# Substitutions in a minibinder against a bacterial DUF7716 domain-containing protein

Sequence of the target, a DUF7716 domain-containing protein: MEEPELRKKYTLPEIIEIAIENKGNFNDVCLYTKNYTTFATVELVCYLDHYPKIKDDDTEVYPGFVVENSLELFFYGQQFEDVIASIENQNKEASIDDYIKALNFYFENDAFIIKNLR

Sequence of the starting minibinder: SREEIREEIRILEELLADFDAEYRELLAEYFAAVNDPSEEAQFRVKELAVEIKVVRYIIYLLDRRIRKLENMLE

Modelled complex:
């Protein structure tokens, strides 16, 4: 019913619903998407996979599925859950469109995308 | 030694928990402010975005260090 699967194609609404229900444990996974974007839509496709491994020389090695499909890191799973929970706390009746609008404020303010950590 | 590595992980996990708590507090303040059109609130939103970015980077570095240490215990 509710456990998120690795390397499965999800839409952004589906992933948001999983995070709201607190059924998925996102602490040990990352969200990956096909393209970095400055805004999110209901059609954004996300995949879950493991965190990158850190080699002795501090290089990051992403999962093979991520590399093979040219995916980019979108969120660490815990950070995504925290964002969704914070949005829910501000509006208990938020629709999926409300969540996507709130996420787009984050993208406009450059607050959350790992790529923007440089 | 393996015991020194485990102790370092414990220390880093405590720090991580502190920054996770700060991250959640910053998020709460951020989302409370984003819908307020006043100049003061919108200035605060921009300040919070910077603070959130800094805390996320610190969390990233802590997670990265912990993962590296955990690999050493394998």
């Amino acid at each position: 019913m509710e456990e998120p699967e690795l390397r499965k194609k999800y839409t952004l609404p589906e992933i948001i619903e999983i995070a709201i229900e607190n059924k998925g444990n996102f602490n040990d996974v990352c969200l990956y998407t096909k393209n970095y974007t400055t805004f999110a839509t209901v059609e954004l496709v996300c995949y879950l996979d493991h965190y990158p491994k850190i080699k002795d020389d501090d290089t990051e090695v992403y999962p093979g599925f991520v590399v093979e499909n040219s995916l980019e890191l979108f969120f660490y799973g815990q950070q995504f859950e925290d964002v969704i929970a914070s949005i829910e706390n501000q509006n208990k009746e938020a629709s999926i469109d409300d969540y996507i609008k709130a996420l787009n404020f984050y993208f406009e303010n450059d607050a959350f995308i790992i790529k923007n950590l440089r | 030694s393996r015991e020194e590595i485990r102790e370092e992980i414990r220390i880093l996990e405590e720090l991580l928990a502190d920054f996770d708590a700060e991250y959640r507090e910053l998020l709460a303040e951020y989302f409370a402010a984003v819908n307020d059109p006043s100049e003061e609130a919108q200035f605060r939103v921009k300040e919070l975005a910077v603070e959130i970015k800094v805390v996320r980077y610190i969390i990233y570095l802590l997670d990265r260090r912990i993962r590296k240490l955990e690999n050493m215990l394998e």

All structures and binding effects described here were predicted by computation, and none was measured.

## Trial 1: p.Leu27Phe + p.Ile52Met

The substitutions p.Leu27Phe + p.Ile52Met gave a large predicted gain over the starting design. In the binder's first helix, Leu27 had rested against target Asp82, Val83 and Tyr106. The binder shifted, and Phe27 lay against target Asp82, Ala85, Ser86 and Phe112. Met52, in the second helix, only grazed target Phe112, much as isoleucine had grazed Tyr106. Aromatic packing between a target helix and loop may have favored the new pose, though neither substitution was tested alone. Both were carried forward.

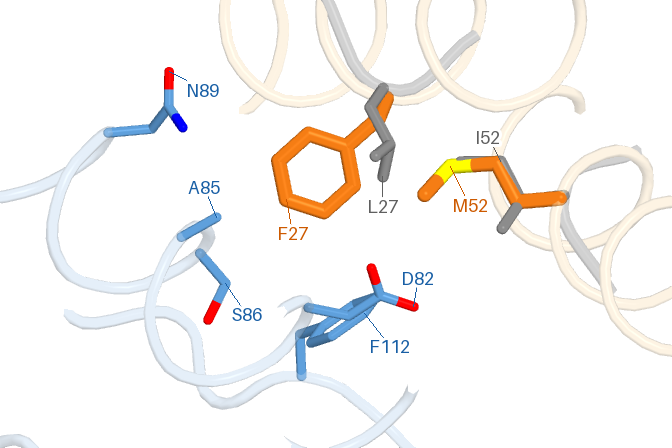
The site of p.Leu27Phe + p.Ile52Met near target Asp82, Ala85, Ser86 and Phe112, with the old binder laid onto the new pose (old side chains gray, new ones orange, target residues blue). In every panel, a dashed line is a polar contact in that particular model; the text counts only contacts that most of the models share.

## Trial 2: p.Phe31Leu + p.Asn71Tyr

A predicted gain followed p.Phe31Leu + p.Asn71Tyr, and both were kept. Binder Leu31 retained the phenylalanine's contacts with target Ser86 and Asn89, gave up Gln90 and Phe112, and made a backbone hydrogen bond to Asn89. Late in the second helix, Tyr71 packed along the target strand at Lys53, Ile54 and Lys55, which asparagine had hardly reached. A broad ring plausibly suited those long side chains. Binder Arg24 also gained a salt bridge to target Asp82.

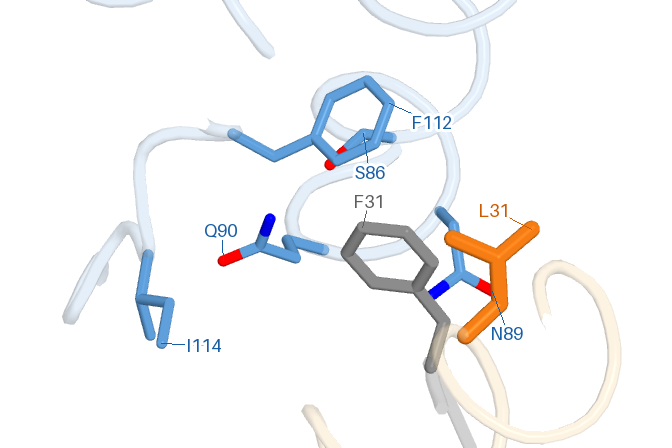
The site of p.Phe31Leu, with target Ser86, Asn89, Gln90 and Phe112.

## Trial 3: p.Tyr60Glu

With p.Tyr60Glu, predicted binding was essentially unchanged from the best design so far. Binder Tyr60, in the second helix, had only brushed target Tyr76, whereas glutamate formed a hydrogen bond to target Gln79. That bond may merely have replaced bonds to water. Tyrosine stayed.

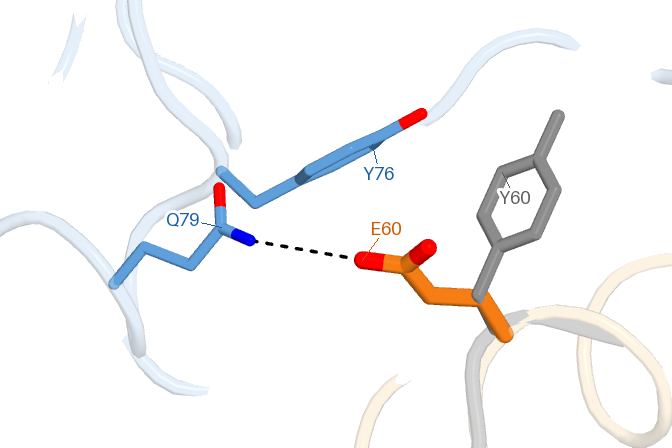
The site of p.Tyr60Glu, with target Tyr76 and Gln79.

## Trial 4: p.Tyr60Phe + p.Arg67Leu + p.Tyr71Val

The predicted effect of p.Tyr60Phe + p.Arg67Leu + p.Tyr71Val was strongly negative, and the set was dropped. Binder Phe60 made no lasting contact. Leu67 still touched target Ile54 but lost arginine's packing on Tyr51 and hydrogen bond to the Pro52 backbone. Val71 scarcely reached the strand that tyrosine had covered, and binder Glu74 lost its salt bridge to target Lys53. The shorter side chains probably loosened this end of the second helix.

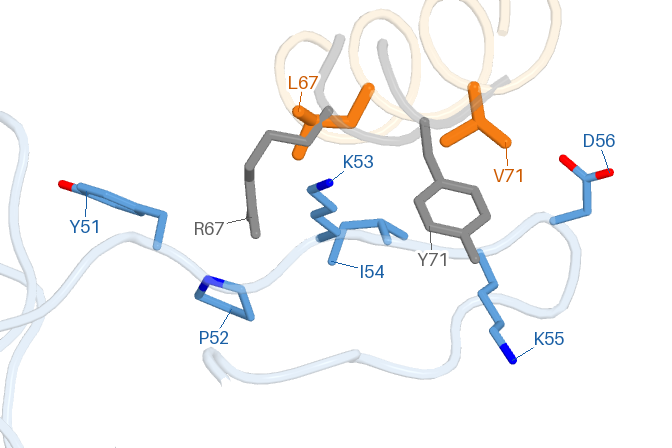
The sites of p.Arg67Leu + p.Tyr71Val, with target Tyr51 through Asp56.

## Trial 5: p.Phe27Leu + p.Met72Phe

The pair p.Phe27Leu + p.Met72Phe produced a large predicted loss and was discarded. The variant could not be placed reliably on the target, so its contacts were unknown. Leucine removed the ring that had packed on target Asp82, Ala85 and Phe112, while Phe72 put a bulky nonpolar group where methionine had grazed the acidic target Asp56. Either could have contributed.

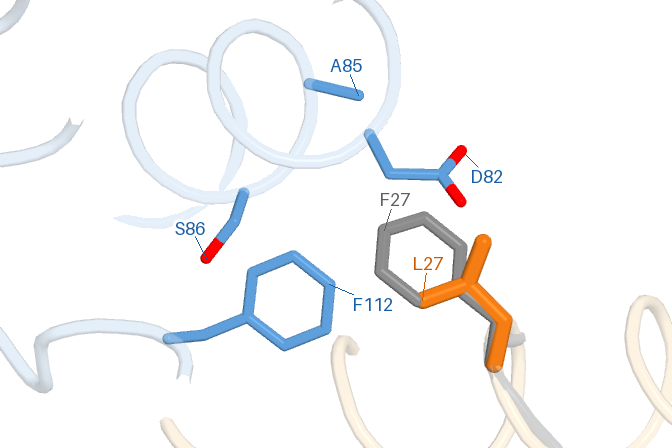
The site of p.Phe27Leu near target Asp82, Ala85, Ser86 and Phe112, with the variant laid onto the earlier design's pose.

## Trial 6: p.Asp18Gly

The predicted effect of p.Asp18Gly was neutral. Neither residue at this position in the binder's first helix had a persistent contact with the target. Glycine tends to destabilize helices, but no such cost was evident here. Aspartate was retained.

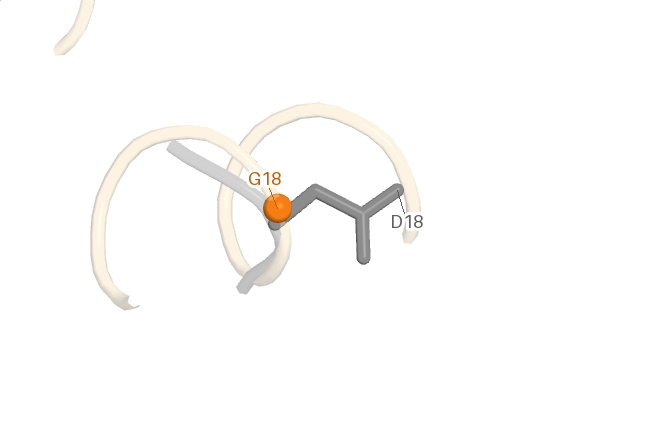
The site of p.Asp18Gly, with no target residue close enough to be drawn.

## Trial 7: p.Arg56Tyr + p.Lys68Arg

For p.Arg56Tyr + p.Lys68Arg the predicted loss was large, and neither was kept. In the second helix, binder Arg56 had hydrogen-bonded to target Tyr106 and the Asp110 backbone. Binder Lys68 had lain along target Ile54, Lys55 and Asp56 and formed a salt bridge with Asp58. The variant's binding position was too uncertain to show what replaced these contacts. Tyrosine lacks arginine's charge and flexibility, and arginine has a bulkier tip than lysine, so either site may have suffered.

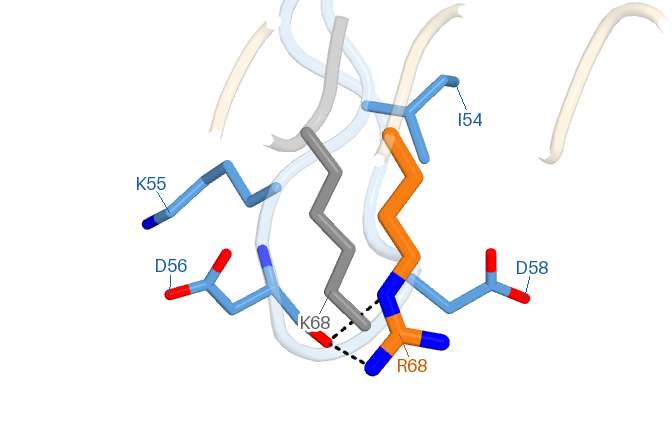
The site of p.Lys68Arg, with target Ile54, Lys55, Asp56 and Asp58.

## Trial 8: p.Tyr23Arg + p.Phe27Met + p.Lys68Glu

Combining p.Tyr23Arg + p.Phe27Met + p.Lys68Glu had a strongly negative predicted effect, and all three were set aside. No dependable model of the complex emerged. Binder Tyr23, in the first helix, had only skimmed target Asp82 and Phe112, so the other substitutions seemed likelier causes. Met27 removed a well-packed ring, and Glu68 reversed a charge that had paired with target Asp58.

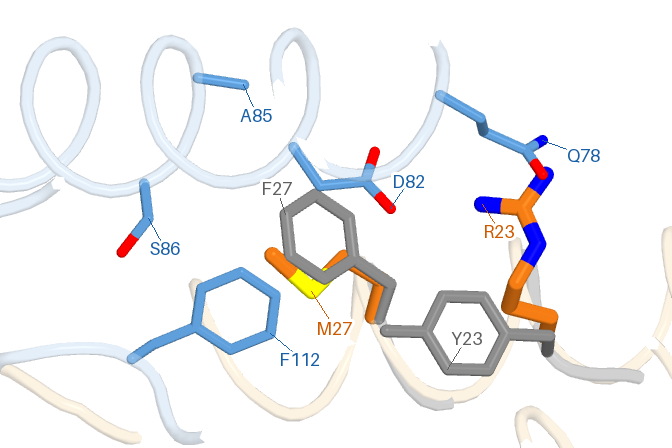
The sites of p.Tyr23Arg + p.Phe27Met near target Gln78, Asp82, Ala85 and Phe112, with the variant laid onto the earlier design's pose.

## Trial 9: p.Lys53Leu + p.Arg67Leu

A large predicted loss came with p.Lys53Leu + p.Arg67Leu, which were not retained. Binder Lys53, in the second helix, had lightly touched target Asn109 and Asp110, and leucine grazed only Asp110. As in trial 4, binder Leu67 kept target Ile54 but lost Tyr51 and the hydrogen bond to Pro52. The repeat suggested a need for arginine's reach, although removing positive charge near an acidic target surface could have mattered at both positions.

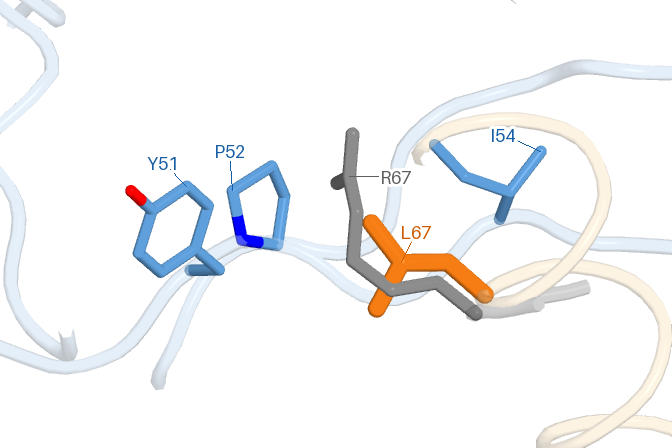
The site of p.Arg67Leu, with target Tyr51, Pro52 and Ile54.

## Trial 10: p.Tyr60Lys

The substitution p.Tyr60Lys brought no appreciable predicted gain or loss and was not adopted. Lysine gave up tyrosine's faint contact with target Tyr76 and found no regular partner. Since either charge was tolerated, binder position 60 appeared to contribute little in this pose.

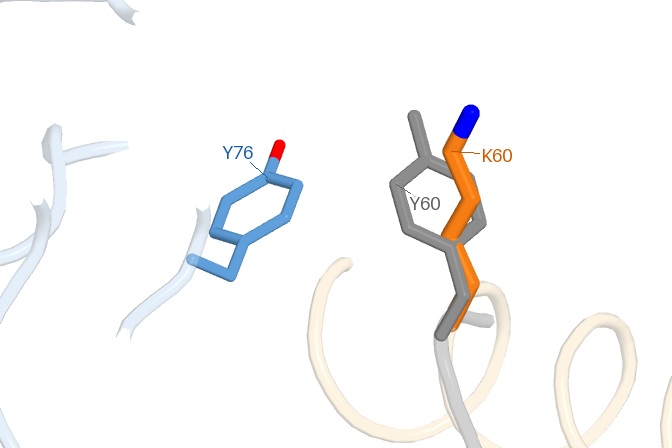
The site of p.Tyr60Lys, with target Tyr76.

## Trial 11: p.Val45Lys + p.Tyr71Gln

The predicted effect was sharply negative for p.Val45Lys + p.Tyr71Gln, and both were dropped. How the variant sat on the target remained unresolved. Lys45 introduced a charge into the second helix where valine had just reached the nonpolar target Ile114. Gln71 removed the ring that had covered target Lys53, Ile54 and Lys55. Both changes plausibly worked against packing.

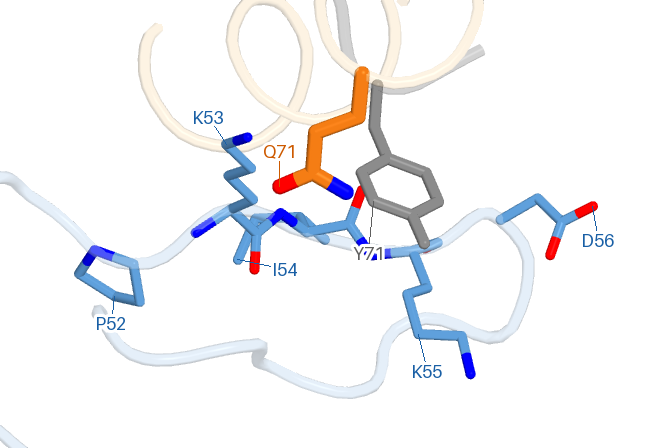
The site of p.Tyr71Gln near target Pro52 through Asp56, with the variant laid onto the earlier design's pose.

## Trial 12: p.Tyr30Phe + p.Gln42His + p.Met72Arg

Together, p.Tyr30Phe + p.Gln42His + p.Met72Arg yielded a predicted gain and were carried forward. In the first helix, Phe30 kept tyrosine's packing on target Phe112 and added Ile114, a nonpolar patch that may suit a ring without a hydroxyl. Early in the second helix, His42 reached target Leu117, where glutamine had made no stable contact. Arg72 turned methionine's glancing contact with target Asp56 into a salt bridge, although binder Lys68 lost its hydrogen bond to that residue's backbone. The three contributions could not be separated.

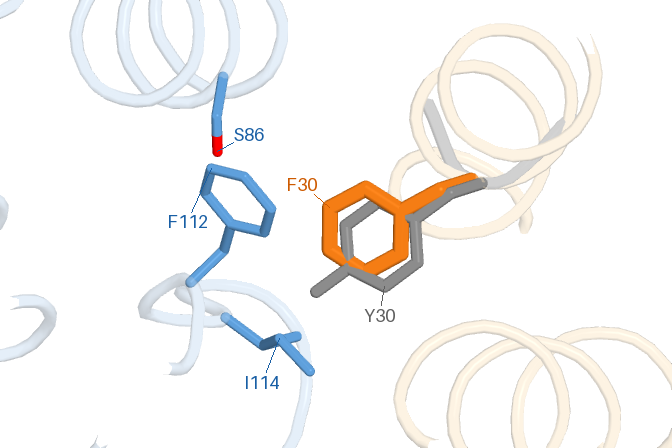
The site of p.Tyr30Phe, with target Ser86, Phe112 and Ile114.

## Trial 13: p.Arg67Ile + p.Tyr71Glu

Against the best design so far, p.Arg67Ile + p.Tyr71Glu gave a predicted loss and was rejected. Binder Ile67 packed on target Lys53 and Ile54 but lost arginine's contacts with Tyr51 and Pro52. Glu71 kept target Lys53 and let go of Lys55. Although opposite in charge to those lysines, it formed no salt bridge, which suggested that covering the strand mattered more than matching its charge.

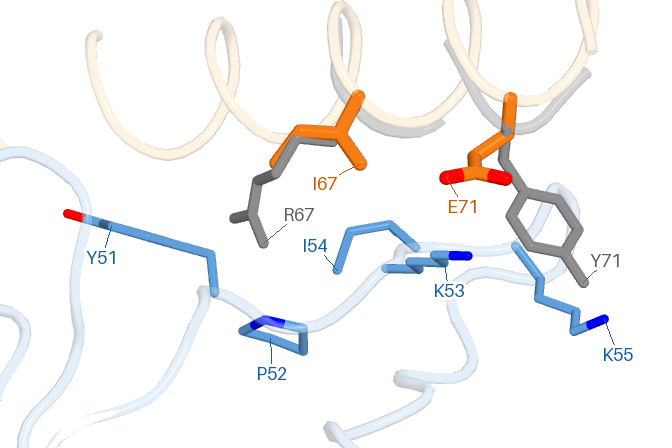
The sites of p.Arg67Ile + p.Tyr71Glu, with target Tyr51 through Lys55.

## Trial 14: p.Ala49Asn

On its own, p.Ala49Asn had a positive predicted effect and was kept. Binder Ala49, in the second helix, had made no sustained contact. Asparagine packed on target Ala111 and Phe112 and hydrogen-bonded to the Phe112 backbone. Its short amide probably suited the loop's exposed backbone. Nearby contacts grew too: binder Phe27 regained target Ser86, and binder Arg56 gained packing on target Tyr106 and a hydrogen bond to the Asp110 backbone.

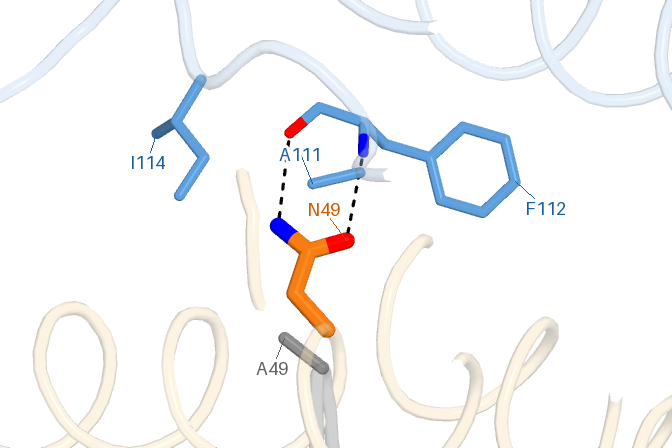
The site of p.Ala49Asn, with target Ala111, Phe112 and Ile114.

## Trial 15: p.Phe27Gln + p.Lys68Glu

The substitutions p.Phe27Gln + p.Lys68Glu led to a large predicted loss and were discarded. Binder Gln27 only brushed target Asp82, abandoning the ring's contacts with Ala85, Ser86 and Phe112. Glu68 still packed on target Ile54, but it placed a negative charge beside Asp58, where lysine had formed a salt bridge. Lost packing and charge repulsion were both likely costs.

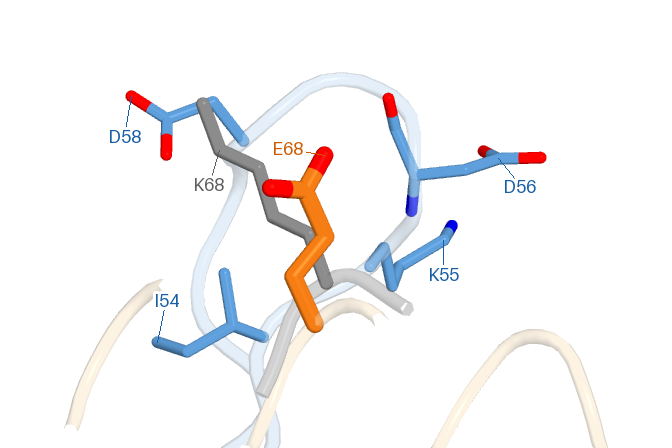
The site of p.Lys68Glu, with target Ile54, Lys55, Asp56 and Asp58.

## Trial 16: p.Phe27Ile + p.Lys68Arg

Though chemically conservative, p.Phe27Ile + p.Lys68Arg had a strongly negative predicted effect and was not kept. Binder Ile27 touched target Phe112 but no longer reached the helix bearing Asp82, Ala85 and Ser86. Arg68 rested on target Ile54 without the Asp58 salt bridge, and binder Asn35 lost its hydrogen bonds to target Asn89. Shape seemed to matter beyond hydrophobicity or charge, though either substitution could have dominated.

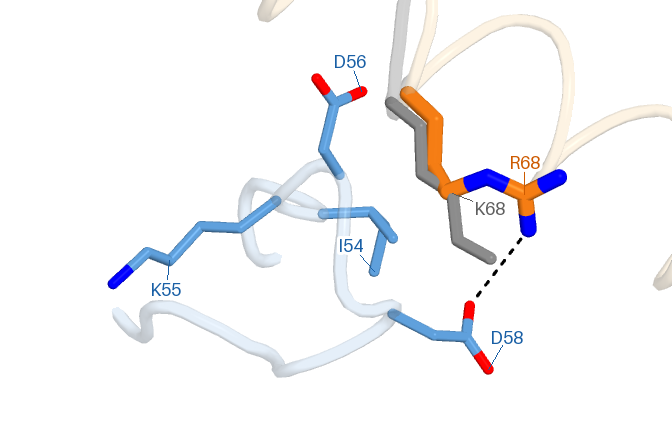
The site of p.Lys68Arg, with target Ile54, Lys55, Asp56 and Asp58.

## Trial 17: p.Phe30Leu + p.Val45Tyr

A predicted loss resulted from p.Phe30Leu + p.Val45Tyr, and both were dropped. Binder Leu30 kept target Phe112 but lost Ile114. Tyr45 retained valine's packing on target Ile114, added Phe112, and hydrogen-bonded to the backbone of Phe112 and Ile113. However, binder Phe27 lost target Ser86, and binder His42 lost target Leu117. The tyrosine's new contacts may have come at the expense of the surrounding fit.

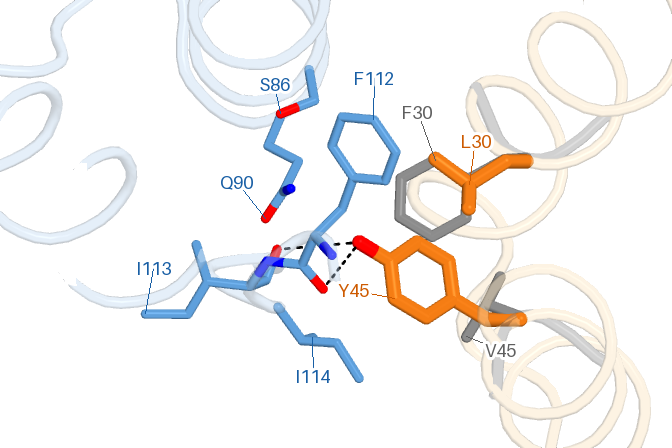
The sites of p.Phe30Leu + p.Val45Tyr, with target Ser86, Gln90, Phe112, Ile113 and Ile114.

## Trial 18: p.Val34Tyr + p.Arg56Asn

With p.Val34Tyr + p.Arg56Asn the predicted loss was large, and neither was adopted. At the end of the first helix, Tyr34 kept valine's packing on target Gln90 and Ile114, adding Leu117 and a hydrogen bond to Gln90. Binder Asn56 only grazed target Gln79 and Tyr106, losing arginine's hydrogen bonds to Tyr106 and Asp110 and its salt bridge to Asp110. That lost network was the likelier cause, consistent with trial 7, though crowding by Tyr34 could not be excluded.

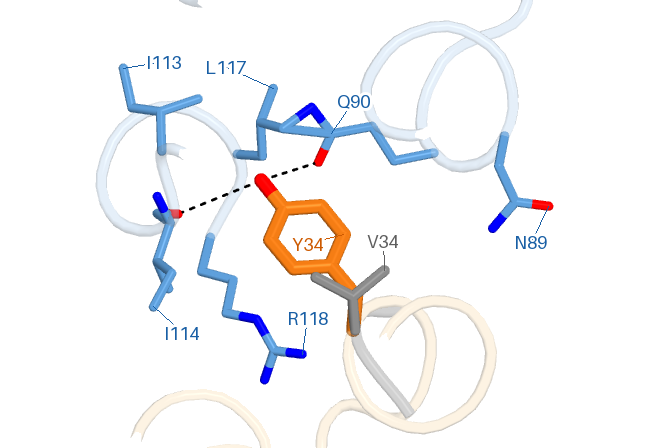
The site of p.Val34Tyr, with target Asn89, Gln90, Ile114 and Leu117.

## The final design

The best design overall came from trial 14, with a confidently modelled interface and a large predicted gain over the start. It carried p.Leu27Phe + p.Tyr30Phe + p.Phe31Leu + p.Gln42His + p.Ala49Asn + p.Ile52Met + p.Asn71Tyr + p.Met72Arg.

Final sequence: SREEIREEIRILEELLADFDAEYRELFAEFLAAVNDPSEEAHFRVKELNVEMKVVRYIIYLLDRRIRKLEYRLE

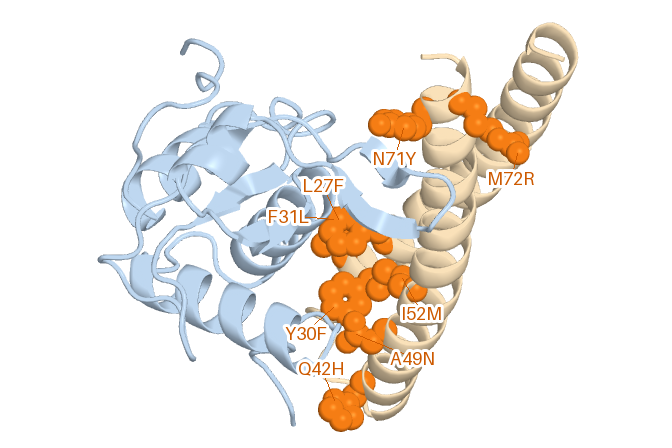
The whole final complex, with the target pale blue, the binder pale orange and the side chains that differ from the start shown as orange spheres.

## What the predictions favored for this target

Around target Phe112 and Ile114 and the helix from Asp82 to Gln90, the predictions favored nonpolar packing: phenylalanine at binder positions 27 and 30, leucine at 31, and valine at 34 and 45. Binder His42 reached target Leu117, and Asn49 bonded to the target's loop backbone. Only Asn49 produced a predicted gain in isolation, so the other preferences were inferred from combinations.

The target's acidic residues favored long, positive partners: binder Arg24 for Asp82, Arg56 for Asp110, Arg64 for Asp58 and Glu60, Lys68 for Asp58, and Arg72 for Asp56. The stretch from target Tyr51 to Lys55 was best covered by binder Arg67 and Tyr71. Binder positions 18 and 60 tolerated the single substitutions tried.

The predictions argued against removing the rings at binder positions 27 and 71, replacing Arg56 or Arg67, or exchanging Lys68 for glutamate or even arginine. Added hydrogen bonds did not ensure a predicted gain, especially when established packing or salt bridges were lost alongside them.